Mutating a minibinder against an actinomycete sensor histidine kinase

A tryptophan on a strand is the landmark of this site on the target, a sensor histidine kinase from Actinomycetes. Beside it lie a largely hydrophobic patch between strands and helices, and a loop that carries an arginine.

Target sequence: MLGLLRETGEPSVAAPQRTLSDLDELIADTRSAGTSVRSRSRGSLDTLPAVVSREGYRIVQEGLTNAARHGHGPVTVRVDVSPDGLEIELINAVARSASGGAAAPGGGRGLIGMRERVLLLGGRVTAGVDGEVWRVRVRLPIGADG

Starting binder, 71 residues: QHISFLDFMRRMSSEEQQRLFREAMRETGGDEDKAIDYLERYFRENGVRVSRSEVISFLGFFQFVALLQLN

The predicted pose of the binder on its target:
Amino acid sequence: MLGLLRETGEPSVAAPQRTLSDLDELIADTRSAGTSVRSRSRGSLDTLPAVVSREGYRIVQEGLTNAARHGHGPVTVRVDVSPDGLEIELINAVARSASGGAAAPGGGRGLIGMRERVLLLGGRVTAGVDGEVWRVRVRLPIGADG
Amino acid sequence: QHISFLDFMRRMSSEEQQRLFREAMRETGGDEDKAIDYLERYFRENGVRVSRSEVISFLGFFQFVALLQLN
């Protein structure tokens, strides 16, 4: 019963857990690393539950990492907050130029945890070709069962 | 007769595209270079005019999608 085990003696509550309030910094870092990104957010990111905001950040982060390795042309990131939830879109051209990065060493196999987290939050994903772009849309509900 | 990669992809549903991706990864043990070779051959065998960069684009996009979806 000594589950008083706070996993830390001095909690890292101030540790940087990135959320969507850090989205601008993420975009800037991605641009500095050589990836062209167009970004837009709408709605009040500050109103998101912490868990949704953190998972949203990770979804964008992973999508940008993938685009940097395998994408063509600019990545468009859209983040929309509404009373129904958080919606994230990532859009790349179905382009024919090889930019960035075939043969990224060791990449492409980190398919861990995120899928399970999206499921636990009750998320929905649609993805595929839409016109001349690859589009993925992720919707994470707010305040529902999760 | 060959069709473009984009036209071929437009004929496939999102579910069919994702299934093709999973097949390529399964058949190659998750090795990206081998998956690219597998997909290039798959598209050629289906009469698709495809570049290596288009295959890389497909692979990269669905690697990300796979992070987000069940099985």

All structures and changes in binding here came from computation, not from measurement. In the starting model, binder helix 1 lay against target Val94, Val129 and Trp134, while helix 4 reached from Trp134 across to the target's helices. Each round mutated the incumbent, meaning the best design up to that point.

1. L6H changed a leucine in binder helix 1 that rested against target Val94 and Glu132. The mutation was predicted to weaken binding and was dropped. The histidine could not be placed reliably, but a polar ring may be a poor substitute for leucine against a valine.

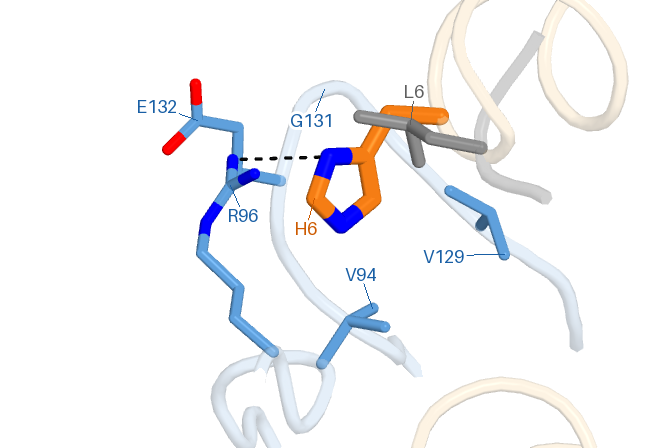
L6H near target Val94 and Glu132, with the old side chain gray, the new one orange and target residues blue. The close-ups each come from a single predicted structure, whose polar contacts are dashed; the description keeps to bonds found in a majority of the models.

2. L67Q replaced a helix 4 leucine that touched target Glu62 and Leu111. Predicted binding was essentially unchanged, so leucine stayed. The glutamine kept Glu62, lost Leu111 and formed a backbone-to-backbone hydrogen bond with target Arg115, changes that may have offset each other.

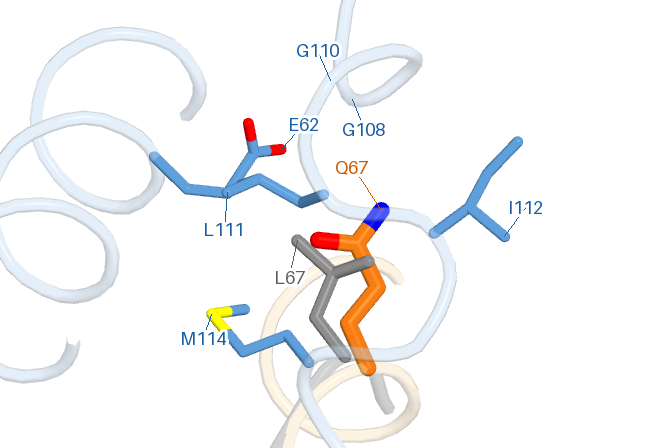
L67Q beside target Glu62, Leu111 and Met114.

3. L67M exchanged the same leucine, with its contacts to target Glu62 and Leu111, for a more flexible hydrophobic residue. This was computed to be neutral and was not kept. Methionine met target Gly108 and Leu111, and together the two variants suggested a tolerant position.

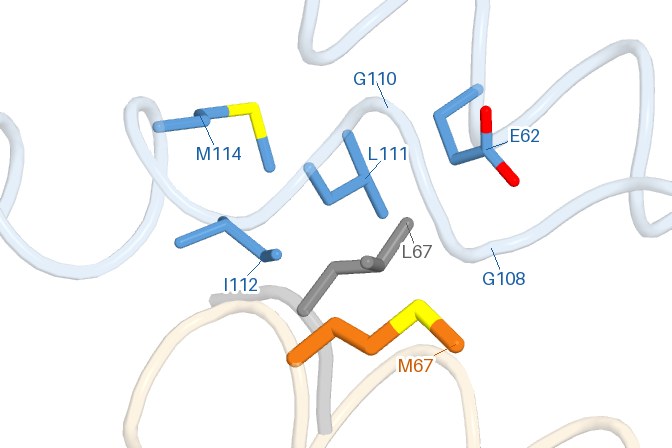
L67M beside target Glu62, Gly108 and Leu111.

4. Q63H and Q69W came together. Binder Gln63, in helix 4, had hydrogen-bonded to target His70, while Gln69, in the following loop, touched target Val125 and bonded through its backbone to Arg115. The pair was predicted to destabilize the complex and was discarded. Neither new residue had a dependable modelled position. A lost hydrogen bond or the bulk of tryptophan could have been responsible, but the effects could not be separated.

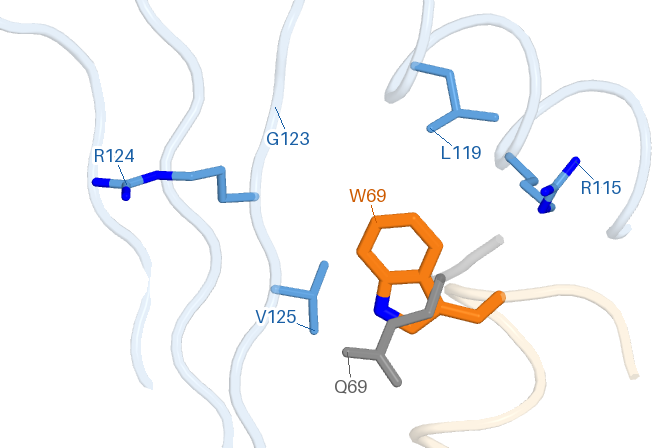
Q69W near target Arg115, Leu119 and Val125.

5. S57Q lengthened a helix 4 serine that touched target His72 and hydrogen-bonded to Trp134. The variant was expected to be a stronger binder and became the incumbent. Gln57 kept a hydrogen bond to Trp134, added one to the backbone of target Ala95 and lay against both residues, although binder Phe62 lost contact with Trp134. The longer side chain probably let the amide bridge the target's strand and loop.

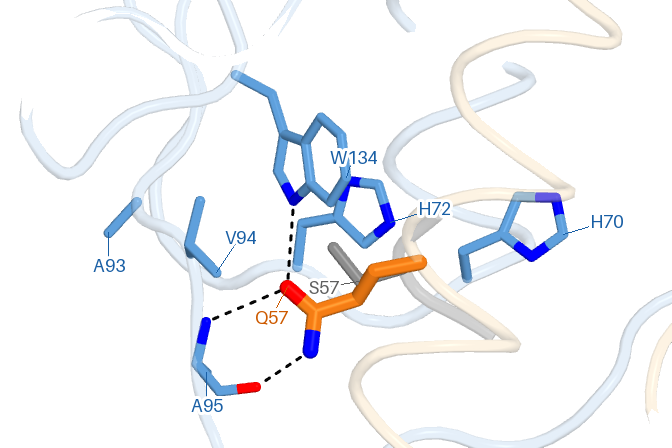
S57Q among target His72, Ala95 and Trp134.

6. F64L removed a helix 4 ring that sat among target Glu62, Gly63, Asn66, Leu90 and Val136. The change was computed to be unfavorable, and Phe64 stayed. The leucine's placement was uncertain, though a smaller, branched side chain would plausibly fill this space between helix and strands less well.

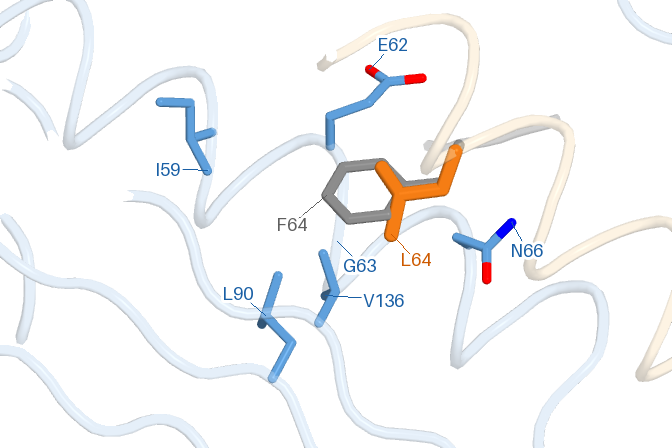
F64L among target Gly63, Asn66, Leu90 and Val136.

7. M9K put a charge in helix 1, where the incumbent's methionine leaned on target Val129. It was predicted to weaken binding greatly and was rejected. No trustworthy arrangement emerged for the lysine. Its charged tip may have been costly to shield from water beside a hydrophobic surface.

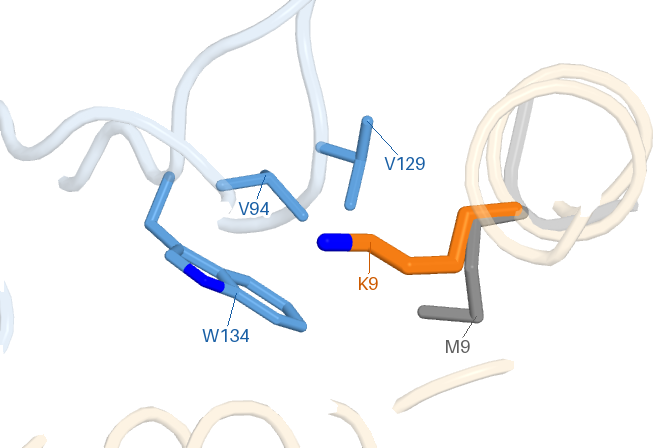
M9K, overlaid on the earlier design's pose, near target Val94, Val129 and Trp134.

8. F64M returned to the binder ring lodged between target Gly63, Leu90 and Val136. This mutation was expected to hurt, so the incumbent stood. The methionine's contacts could not be assigned with confidence. Taken with leucine, it suggested that hydrophobicity alone was not enough and that a flat, rigid ring mattered.

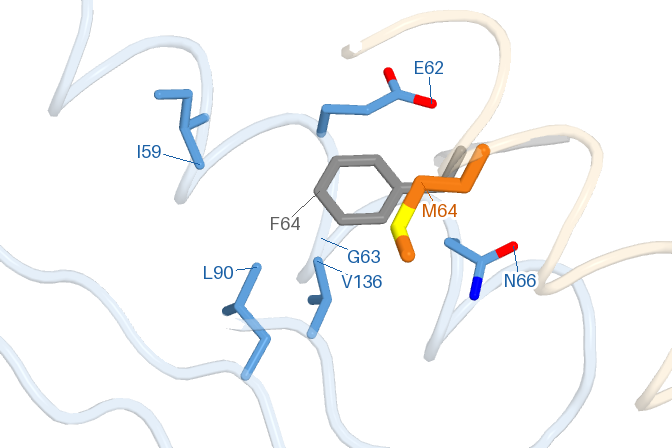
F64M among target Glu62, Gly63, Leu90 and Val136.

9. R49D reversed the charge of a binder loop arginine, whose backbone hydrogen-bonded to target Arg96 while the two positive side chains sat close together. The reversal was predicted to stabilize the complex and was carried forward alongside Gln57. Asp49 retained the backbone bond and formed a salt bridge with Arg96, most likely turning a repulsion into an attraction.

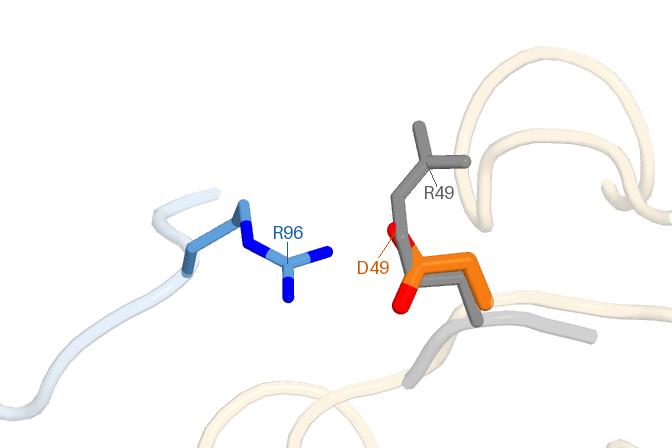
R49D next to target Arg96.

10. F64Y added a hydroxyl to the ring that contacted target Glu62, Gly63, Asn66, Leu90 and Val136. Binding was predicted to stay about the same, and phenylalanine was retained. Tyr64 hydrogen-bonded to the backbone of target Ile59 but gave up Leu90, and binder Leu67 lost a backbone bond it had by then formed with target Arg115. Keeping the aromatic ring probably explained why tyrosine was tolerated where leucine and methionine were not.

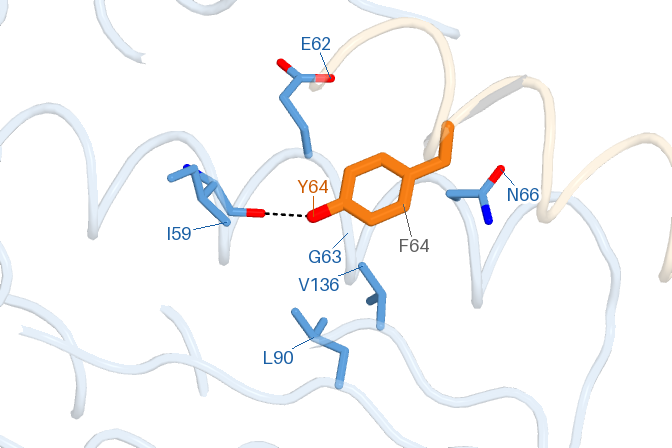
F64Y among target Ile59, Gly63, Leu90 and Val136.

11. G60E gave a side chain to a helix 4 glycine that only grazed target Asn66 and His70. The result was expected to be a weaker binder and was set aside. Yet Glu60 made a salt bridge with target Arg69 and a backbone hydrogen bond to Asn66, and both it and binder Gln57 touched target His70. These gains did not explain the outcome, though crowding or partial burial of the charge might have outweighed them.

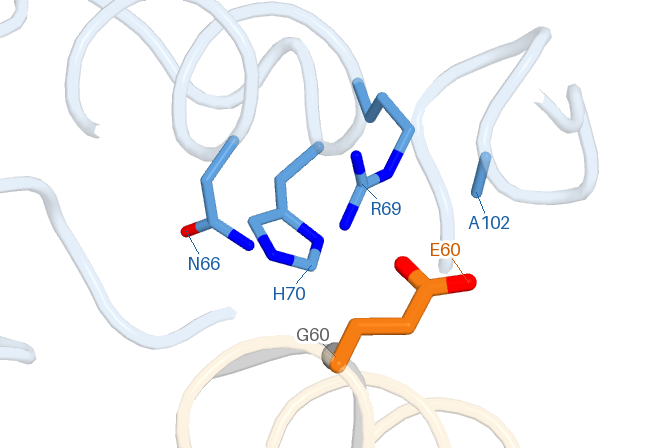
G60E near target Asn66, Arg69 and His70.

12. Q57Y replaced the binder glutamine that touched target His72 and hydrogen-bonded to Trp134 and the Ala95 backbone. It was computed to be strongly unfavorable, so Gln57 remained. Tyrosine touched target His70, His72 and Trp134 and bonded to Asn92, but made neither of the glutamine's hydrogen bonds. Binder Met9 regained target Trp134, while binder Ser51 and Glu54 lost their hold on target Arg96 and binder Leu67 lost its bond to target Arg115. The large ring may have disturbed the fit against the Arg96 loop.

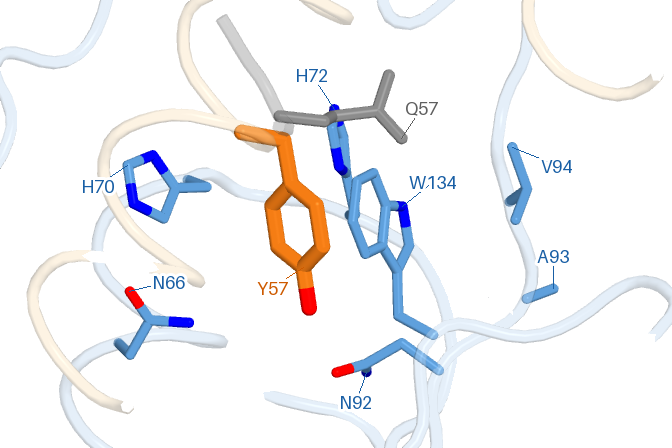
Q57Y among target His70, His72, Asn92 and Trp134.

13. M9Y placed an aromatic ring where the helix 1 methionine met target Val129. It was predicted to destabilize the complex severely and was not adopted. The tyrosine's position was unresolved. Since lysine fared similarly, this spot seemed to need a side chain that was both nonpolar and slender.

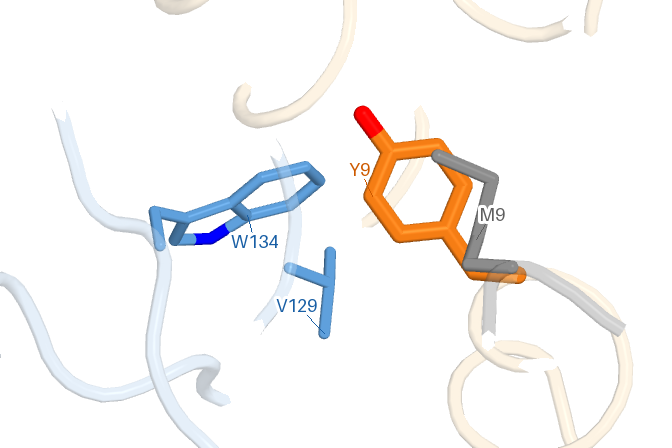
M9Y beside target Val129 and Trp134.

14. Q57S restored the original serine in place of the glutamine that spanned target His72, Ala95 and Trp134. The reversion was expected to hurt a great deal, and glutamine stayed. Serine held only the hydrogen bond to Trp134. Binder Met9 and Phe62 regained contact with that tryptophan, but binder Asp49 and Ser51 let go of target Arg96. Gln57 may therefore have helped position the loop for Asp49, which would explain why this loss exceeded the gain in round 5.

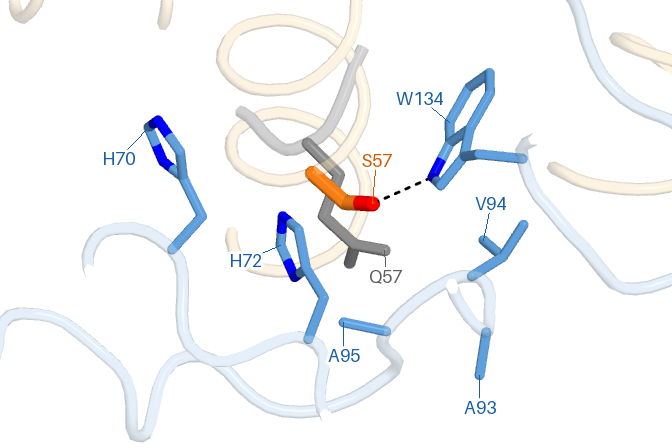
Q57S among target His72, Ala95 and Trp134.

15. F61Y added a hydroxyl to a helix 4 ring lying across target Ala127, Gly128, Trp134, Arg135 and Val136. The variant was expected to be a much weaker binder and was dropped. It could not be modelled with confidence, but such an enclosed ring may have had neither room nor a hydrogen-bond partner for the hydroxyl.

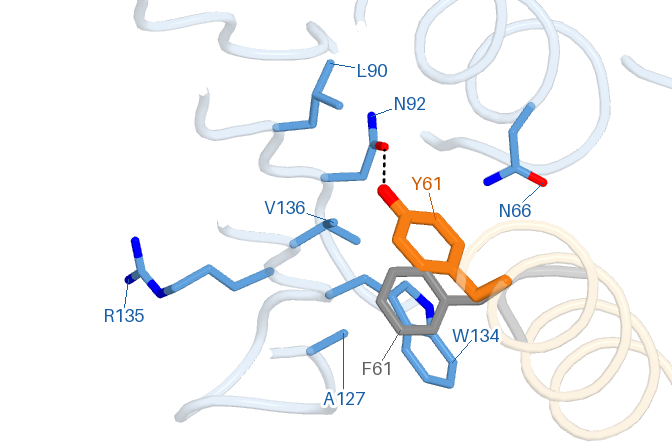
F61Y among target Ala127, Trp134, Arg135 and Val136.

16. L70P changed a leucine in the binder's terminal loop that lay against target Arg115 and Leu119. The mutation was predicted to strengthen binding and joined the incumbent. Pro70 merely brushed Arg115, so contacts did not account for the gain. One possibility is that proline restricted the tail to a useful conformation.

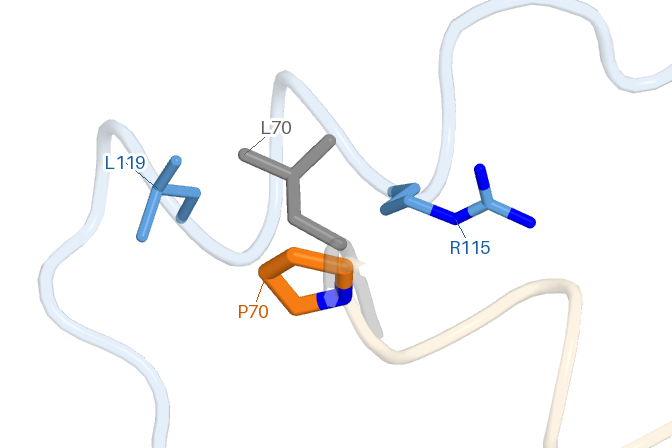
L70P near target Arg115 and Leu119.

17. E54K reversed the charge of a helix 4 glutamate that formed a salt bridge with target Arg96. This was computed to be highly unfavorable, and Glu54 was kept. Lysine moved to target Val94 and Ala95, bonding to the Ala95 backbone, and binder Gln57 gained contacts with target Ala93 and Val94. However, binder Asp49 and Ser51 also lost their bonds to Arg96. The positive charge probably broke up the whole network around that arginine.

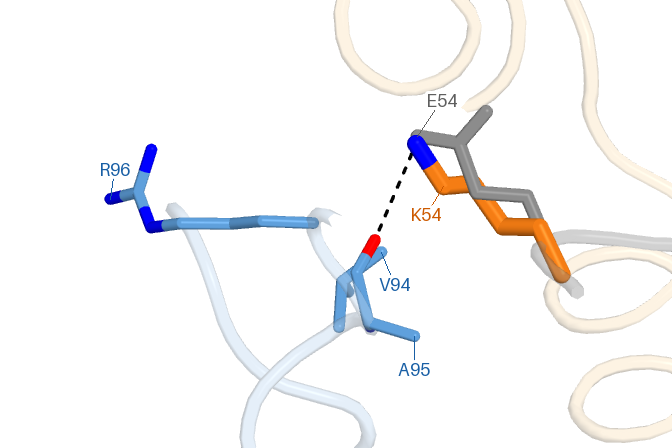
E54K beside target Val94, Ala95 and Arg96.

18. F62S and Q69V came together. Binder Phe62, in helix 4, had touched target Gly128, while loop residue Gln69 lay against target Val125, hydrogen-bonded to its backbone and used its own backbone to bond to target Arg115. The pair was expected to help, and both were carried forward. Ser62 made no lasting target contact, Val69 kept only its packing against Val125, and binder Gln17 lost its bond to the target Val129 backbone. These losses offered no explanation for the gain, and neither mutation could be credited alone.

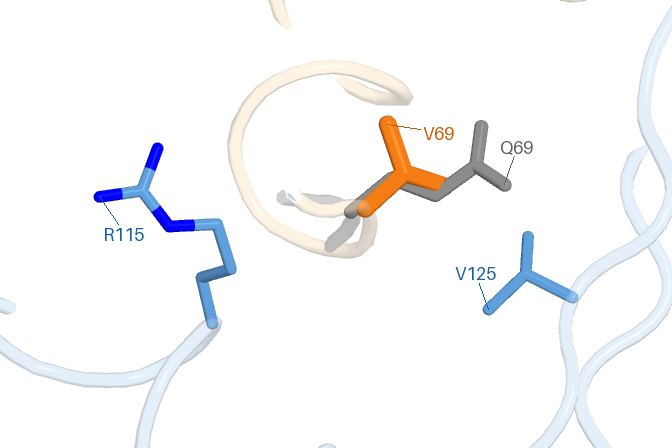
Q69V near target Arg115 and Val125.

19. S62W put a large ring in place of the binder serine, which had no consistent partner on the target. The predicted effect on binding was negligible, so serine stayed. Trp62 reached target Ala127 and Gly128, and binder Gln57 gained a backbone bond to target His72. Meanwhile, binder Arg10, Gln57 and Leu67 lost packing against target Gly131, Ala95 and Gly110, respectively. The gains and losses may simply have cancelled.

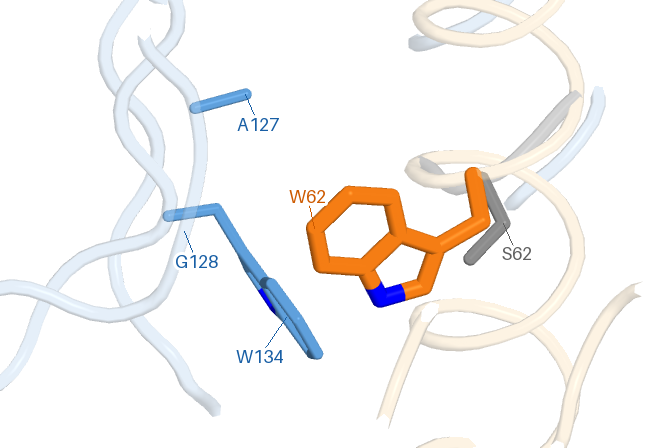
S62W near target Ala127, Gly128 and Trp134.

The best design was the incumbent from round 18, carrying R49D, S57Q, F62S, Q69V and L70P. It was predicted to bind far more strongly than the starting design, and its interface was modelled with confidence.

Final binder: QHISFLDFMRRMSSEEQQRLFREAMRETGGDEDKAIDYLERYFRENGVDVSRSEVIQFLGFSQFVALLVPN

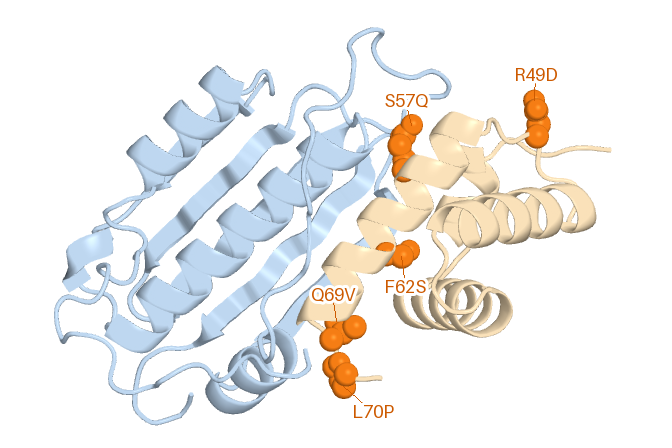
The final complex, with the target pale blue, the binder pale orange and side chains that differ from the start as orange spheres.

For this target, the predictions favored a closely fitted hydrophobic core on the binder: phenylalanine rather than tyrosine at 61, an aromatic ring at 64, and methionine rather than lysine or tyrosine at 9. Binder position 6 did better with leucine than with histidine. Binder Phe5, Phe58, Val65 and Leu68 also lined the modelled interface but were never varied.

On the polar side, they favored glutamine at binder position 57, linking target Trp134 to the Ala95 backbone, and acidic residues at binder positions 49 and 54, facing target Arg96. Positive charge near that arginine, serine or tyrosine at 57, and glutamate in place of binder Gly60 were all disfavored, even when new contacts appeared. Binder positions 62 and 67 were more forgiving, and the predictions preferred a tail with Pro70 and Val69, the latter tested only together with Ser62.